# Mutating a nanobody against LSm5

Our target is the U6 snRNA-associated Sm-like protein LSm5, from Asteraceae. The site lies mostly on its strands, with contributions from loops and a helix. Our binder is a nanobody of 121 residues, numbered sequentially along the chain, as is the target.

Here is the target: MAHNPSQLLPSELIDRCIGSKIWVIMKGDKELVGTLKGFDVYVNMVLEDVTEYEITPEGRRITKLDQILLNGNNIAILVPGGSPDPE

And here is the starting nanobody: QVQLVESGGGLVQAGGSLRLSCAASGFVDGIVVDYWYRQAPGKEREWVAAIWVSSGTPRYADSVKGRFTISRDNAKNTVYLQMNSLKPEDTAVYYCNVDVQVSGYRLKSYWGQGTQVTVSA

Every structure and binding effect here is a model prediction, and none is an experimental finding. We compare each mutant with the parent sequence, meaning the best design so far.

## Trp52Phe

We begin in the binder's CDR2. Trp52 lies against the target's Phe39, Asp40, Asn44, Met45, Val46 and Leu69, and hydrogen-bonds to the Phe39 backbone.

As a result of Trp52Phe, predicted affinity decreases. The mutant has no reliable placement on the target, so we cannot inspect its contacts. Phenylalanine is smaller and lacks the indole NH, and this parent may depend on either feature.

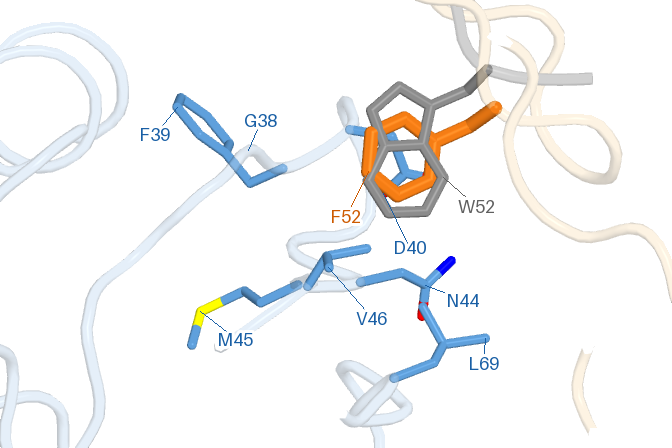
Trp52Phe near target residues Phe39, Asp40 and Val46, with the old side chain gray, the new one orange and the target blue. In every panel, a dashed line is a polar contact in that particular model; the text goes by what most predictions agree on, which may be fewer bonds.

## Tyr35Val + Ser55Tyr + Lys108Gln

The binder's Tyr35, in CDR1, rests on target Lys37. Its Ser55, in CDR2, meets target Tyr42, and its Lys108, in CDR3, grazes target Gln67.

Together, these mutations probably impair binding severely in the model, which again finds no convincing complex. Losing a ring at 35 or crowding position 55 could be responsible, but we cannot separate the changes.

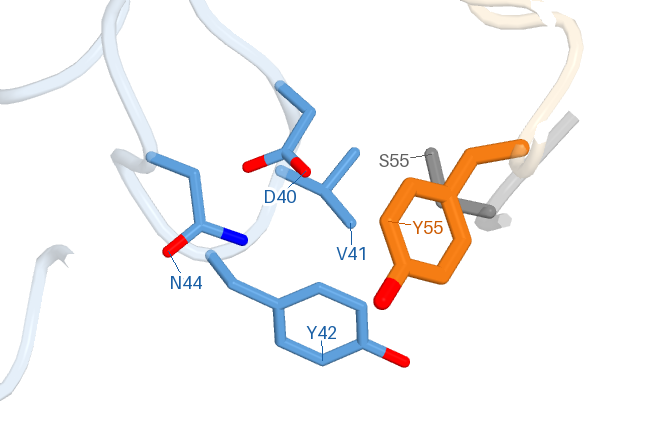
Ser55Tyr beside target Asp40, Val41, Tyr42 and Asn44.

## Asp99Ser

In CDR3, the binder's Asp99 forms a salt bridge with target Lys37.

Asp99Ser is predicted to make the binder more potent than the parent sequence, and we carry it forward. Serine hydrogen-bonds to target Gln67, while the binder's Tyr37 comes to rest on target Lys37. Binder Ser55 loses its packing with target Tyr42, and binder Tyr105 its hydrogen bond to target Glu52. A small, neutral side chain seems to suit this spot, even at the price of a salt bridge.

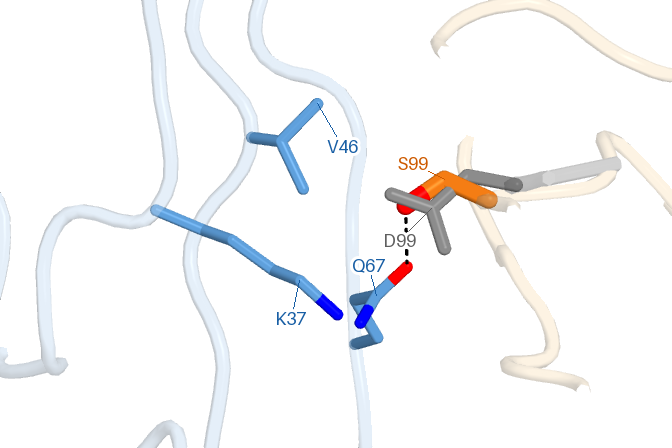
Asp99Ser with target Lys37, Val46 and Gln67.

## Trp52Phe + Tyr105Arg

Binder Trp52 covers the target patch around Phe39 and Val46. Tyr105, in CDR3, leans on target Ile68 and pairs backbone to backbone with Leu69.

With this pair, computed affinity increases, and we have a new parent. Arg105 preserves those contacts and adds a salt bridge to target Glu52, although it also approaches the positive Lys30. Phe52 covers less surface and loses the backbone hydrogen bond, while binder Thr57 gains one to target Val41.

Remember that Trp52Phe alone scored against the earlier parent as a loss. The new salt bridge may compensate, or Ser99 may have changed what position 52 needs.

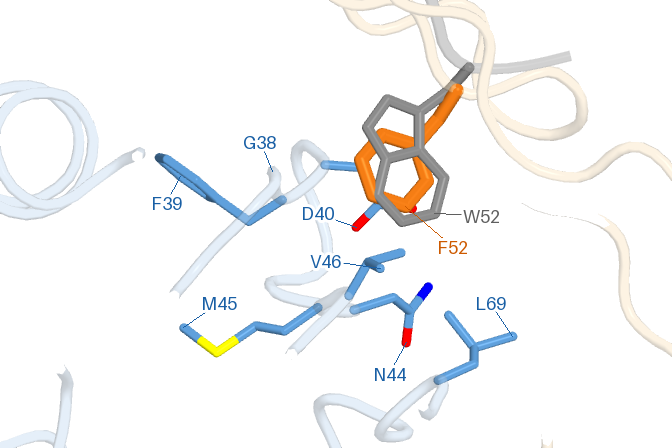
Trp52Phe against target Gly38, Phe39, Asp40 and Val46.

## Gly30Asn + Pro58Thr + Arg106Leu

The binder's Gly30, in CDR1, and Pro58, in CDR2, make no lasting contact with the target. Arg106, in CDR3, brushes target Leu65 and Gln67.

This combination probably improves binding, according to the model, and becomes the parent. Asn30 and Thr58 remain out of contact, Leu106 also brushes target Ile68, and binder Asp62 approaches the similarly charged target Asp15. These contacts explain little. Leucine may suit its greasy neighbors, or the loops may settle differently.

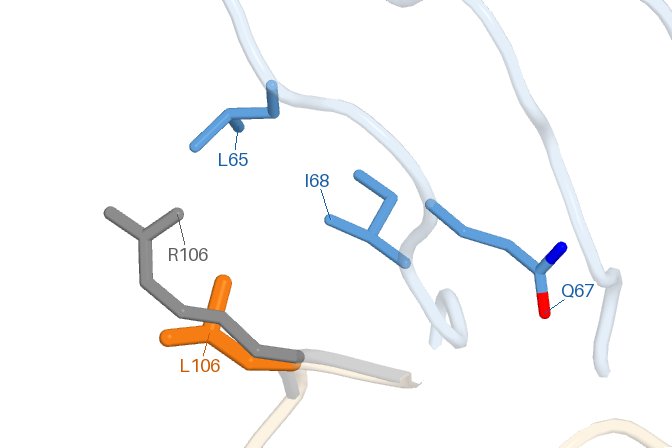
Arg106Leu near target Leu65, Gln67 and Ile68.

## Phe52Trp + Thr57His + Arg59Ile

All three positions lie in CDR2. Phe52 touches target Gly38, Phe39, Asp40 and Val46. Thr57 meets target Asp40 and Val41, and Arg59 meets target Ile18 and Phe39; they hydrogen-bond to the backbones of Val41 and Phe39, respectively.

These mutations may render the binder less potent than its parent, by prediction. Tryptophan recovers its broad footprint and hydrogen bond. His57 and Ile59 keep their packing but lose their bonds to the target backbone, which plausibly outweighs the gain.

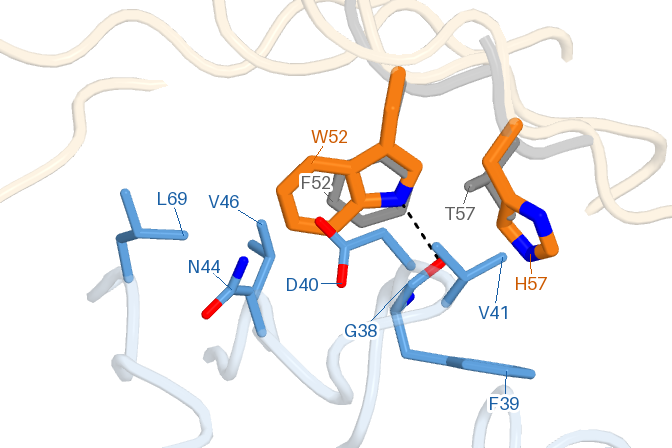
Phe52Trp + Thr57His with target Phe39, Asp40, Val41 and Val46.

## Tyr35Phe + Leu107Tyr

Binder Tyr35 rests on target Lys37. Leu107, in CDR3, nestles among target Val46, Gln67, Ile68 and Leu69, pairing its backbone with Gln67.

As a result of these mutations, modelled affinity falls sharply, and no dependable binding arrangement emerges. Tyrosine may be too bulky for the leucine's place, though the missing hydroxyl at 35 could also contribute.

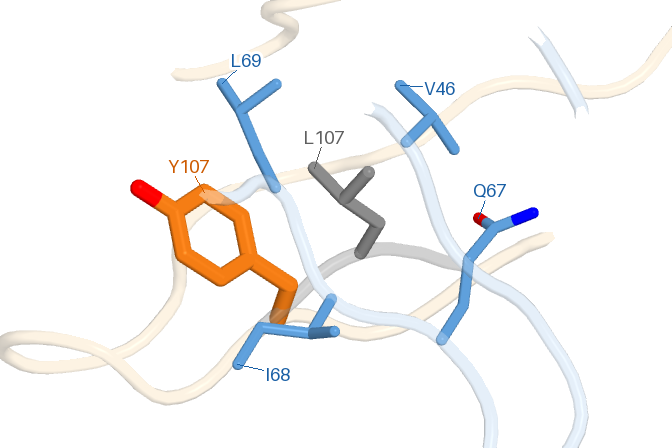
Leu107Tyr among target Val46, Gln67, Ile68 and Leu69.

## Ser99Gln

We return to binder Ser99, which hydrogen-bonds to target Gln67.

Ser99Gln is expected to impair binding greatly. Yet glutamine keeps that hydrogen bond, and binder Arg59 even gains a salt bridge to target Asp15, so the contacts do not explain the loss. Since serine also outperforms aspartate, we might infer that space here is limited.

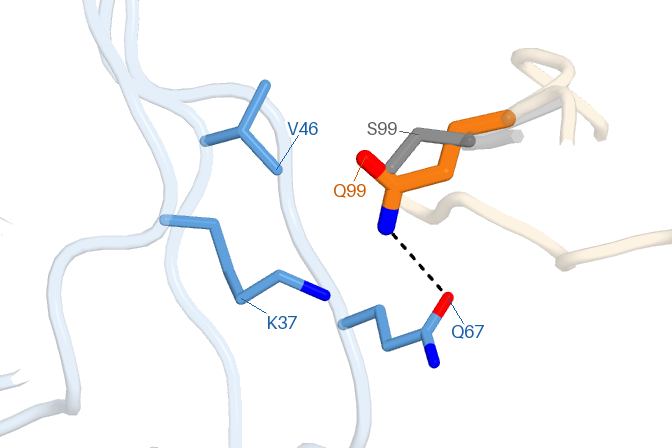
Ser99Gln with target Lys37, Val46 and Gln67.

## Phe52Tyr

Now we add a hydroxyl to binder Phe52, whose ring spans target Gly38 to Asp40 and reaches Val46.

Phe52Tyr is predicted to leave the binder less potent than the parent. Tyrosine hydrogen-bonds to the target's Phe39 backbone but lets go of Val46, and binder Arg59 leaves target Ile18. The new bond may not repay the lost hydrophobic contact.

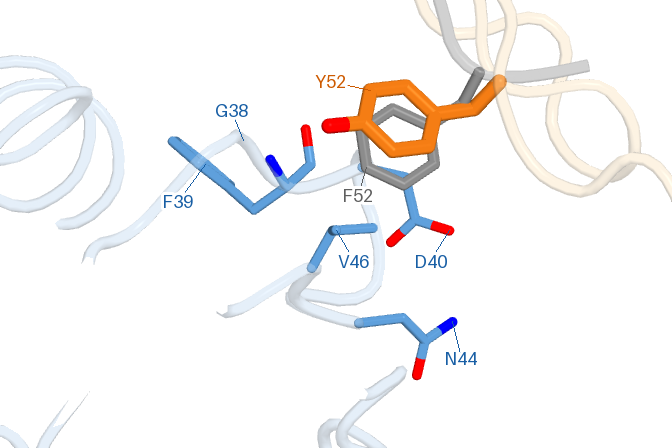
Phe52Tyr beside target Gly38, Phe39, Asp40 and Val46.

## Lys108Arg

The binder's Lys108 makes only glancing contact with target Gln67.

After Lys108Arg, predicted affinity holds, and we keep the parent. Arginine brings the same charge and the same faint contact, so the target likely sees little difference.

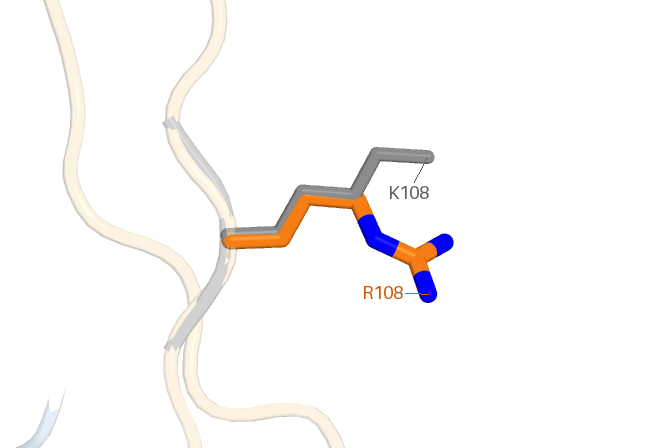
Lys108Arg, with no target residue close enough to be drawn.

## Ser55Asp + Leu107Phe

Binder Ser55 now just skims target Asp40, Val41 and Tyr42, while Leu107 sits against target Val46 and Gln67 to Leu69.

This pair probably impairs binding badly in the model, which cannot place the mutant with confidence. Once again, an aromatic ring at 107 accompanies a large loss. But Asp55 could also be repelled by target Asp40, so either mutation may be responsible.

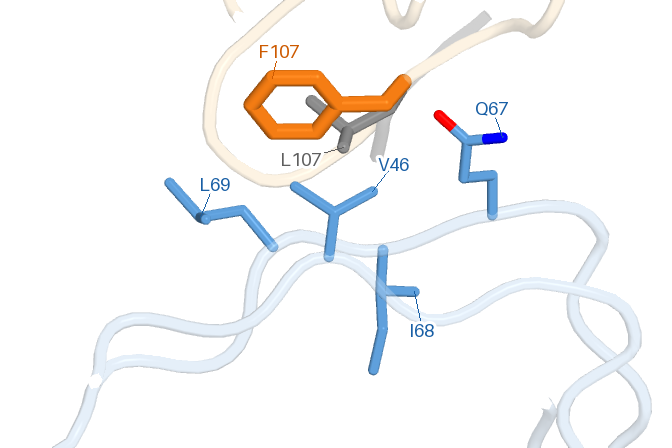
Leu107Phe among target Val46, Gln67, Ile68 and Leu69.

## Arg59Ile + Ser99Asp

Binder Arg59 lies on target Ile18 and Phe39 and bonds to the Phe39 backbone. Binder Ser99 bonds to target Gln67.

The prediction is that these mutations make the binder less potent than its parent. Ile59 packs in the same area without the hydrogen bond. Asp99 trades Gln67 for its old salt bridge to target Lys37, and binder Ser55 gains a hydrogen bond to target Asp40. The result fits the earlier preference for serine at 99, although Ile59 may share the blame.

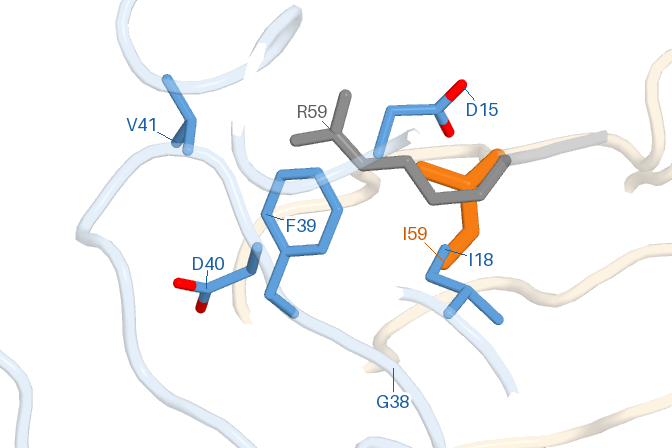
Arg59Ile near target Asp15, Ile18, Gly38 and Phe39.

## Val33Phe

In CDR1, the binder's Val33 scarcely reaches target Val46.

As a result of Val33Phe, computed affinity decreases. The new ring settles on target Gly38, Phe39 and Val46, exactly the contacts that binder Phe52 now loses. The rings appear to compete for one patch, and a new salt bridge from binder Arg59 to target Asp15 does not make up the difference.

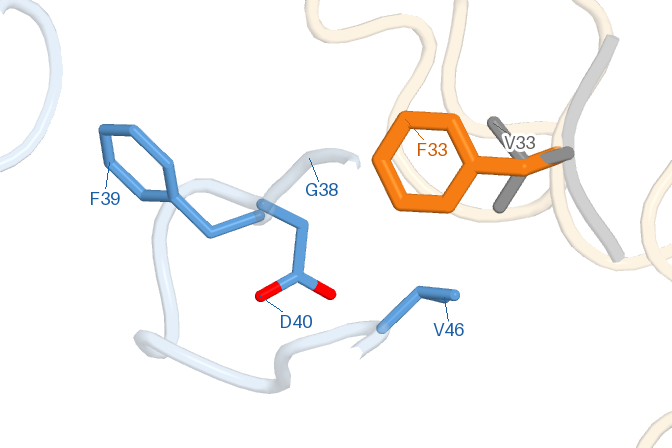
Val33Phe with target Gly38, Phe39, Asp40 and Val46.

## Tyr35Phe + Asn97Gly + Ser109Gly

These binder residues surround target Lys37. Tyr35 rests on it, Asn97 in CDR3 hydrogen-bonds to it, and Ser109 grazes both it and target Gln67.

The three mutations probably impair modelled binding. Phe35 keeps its contact, but neither glycine touches Lys37, and binder Tyr37 supplies a hydrogen bond instead. Losing Asn97's bond, or making CDR3 more flexible, could explain the decline. Notice that Phe35 permits a defined complex here, which casts more suspicion on Leu107Tyr in the earlier pair.

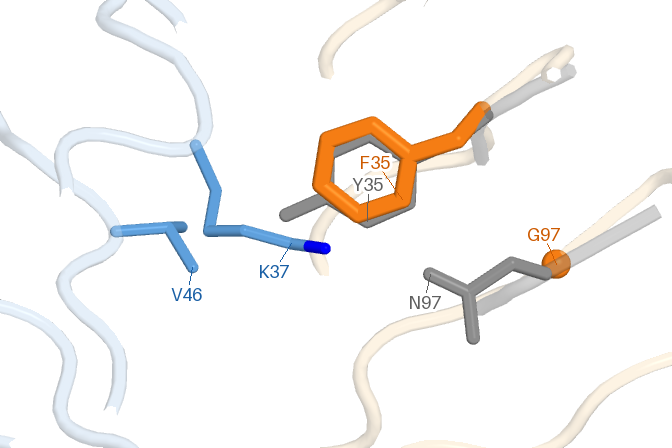
Tyr35Phe + Asn97Gly near target Lys37 and Val46.

## Phe52Tyr + Arg59Lys

Binder Phe52 and Arg59 both touch target Phe39, with the ring also reaching Val46 and the arginine Ile18.

This pair is predicted to render the binder less potent than the parent. Tyr52 hydrogen-bonds to the target backbone at Gly38 and Phe39 but again gives up Val46. Lys59 loses Ile18 and the backbone bond, and forms a salt bridge with target Asp15, while binder Lys65 loses its own. Added polar contacts again seem a poor exchange for packing.

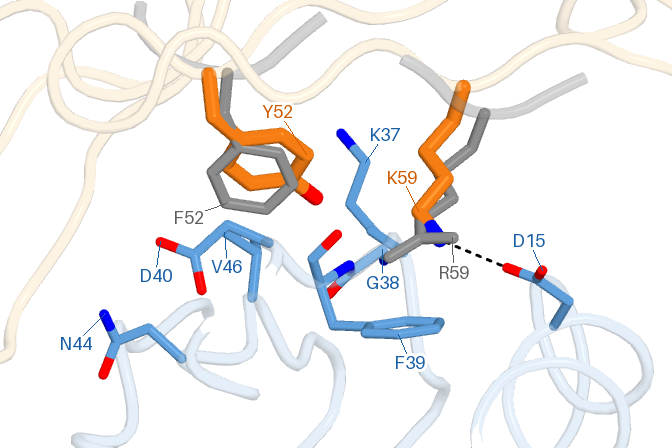
Phe52Tyr + Arg59Lys with target Asp15, Gly38, Phe39 and Val46.

## Phe52Trp + Ser55Thr + Leu106Arg

Binder Phe52 occupies the target's Phe39 and Val46 patch, Ser55 skims target Asp40 to Tyr42, and Leu106 brushes target Leu65, Gln67 and Ile68.

With these mutations, predicted affinity holds, and the parent stays. Trp52 regains its wider footprint and backbone bond, and Thr55 rests on target Val41 and Tyr42. Meanwhile, Arg106 loses target Ile68 and binder Thr57 stops packing on Val41. Gains and losses may simply cancel.

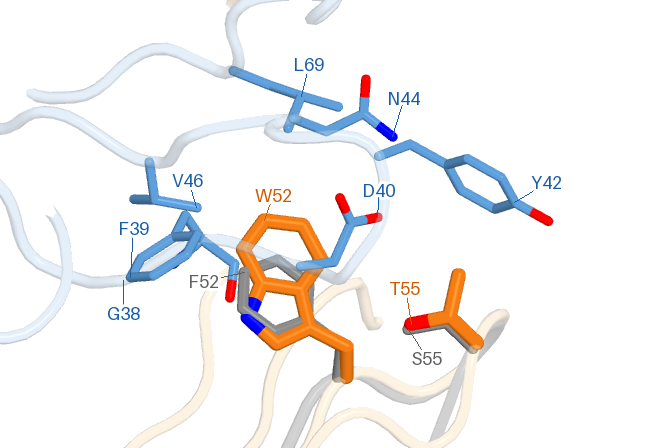
Phe52Trp + Ser55Thr with target Phe39, Asp40, Tyr42 and Val46.

## What LSm5 wants from a binder

The best design carries Gly30Asn + Trp52Phe + Pro58Thr + Asp99Ser + Tyr105Arg + Arg106Leu. It forms a confidently modelled interface and is predicted to bind far better than the start.

Here is its sequence: QVQLVESGGGLVQAGGSLRLSCAASGFVDNIVVDYWYRQAPGKEREWVAAIFVSSGTTRYADSVKGRFTISRDNAKNTVYLQMNSLKPEDTAVYYCNVSVQVSGRLLKSYWGQGTQVTVSA

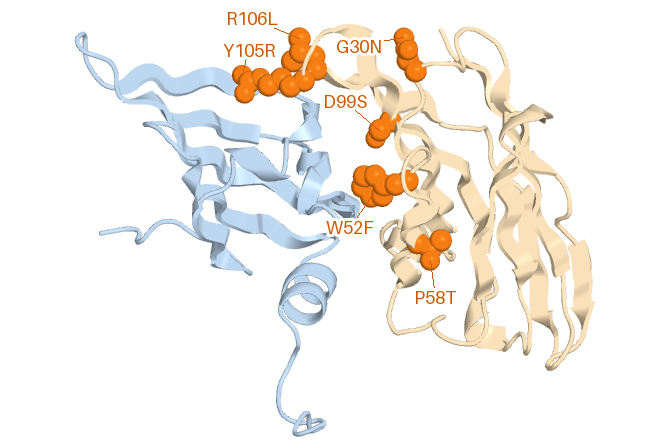
The final complex, with the target pale blue, the binder pale orange and side chains that differ from the start as orange spheres.

In CDR2, the predictions favor phenylalanine at 52, or tryptophan in some backgrounds, covering target Phe39 and Val46. Beside it, they favor Thr57 and Arg59, which combine packing with hydrogen bonds to the target backbone. Framework Trp47 adds contact with target Ile18, and framework Lys65 pairs with target Asp15.

In CDR3, they favor leucine at 107 and backbone pairing with target Gln67 and Leu69. Position 99 prefers little serine, while arginine at 105 offers target Glu52 a positive partner. Around target Lys37, the best design keeps a ring at binder position 35 and a hydrogen-bonding Asn97. Position 108 accepts lysine or arginine.

The predictions argue against tyrosine at 52, a competing ring at 33, and glutamine or aspartate at 99. Aromatics at 107 also look risky, though we see them only alongside other mutations. Above all, an extra salt bridge or hydrogen bond is no guarantee of better predicted binding, so always ask what it displaces.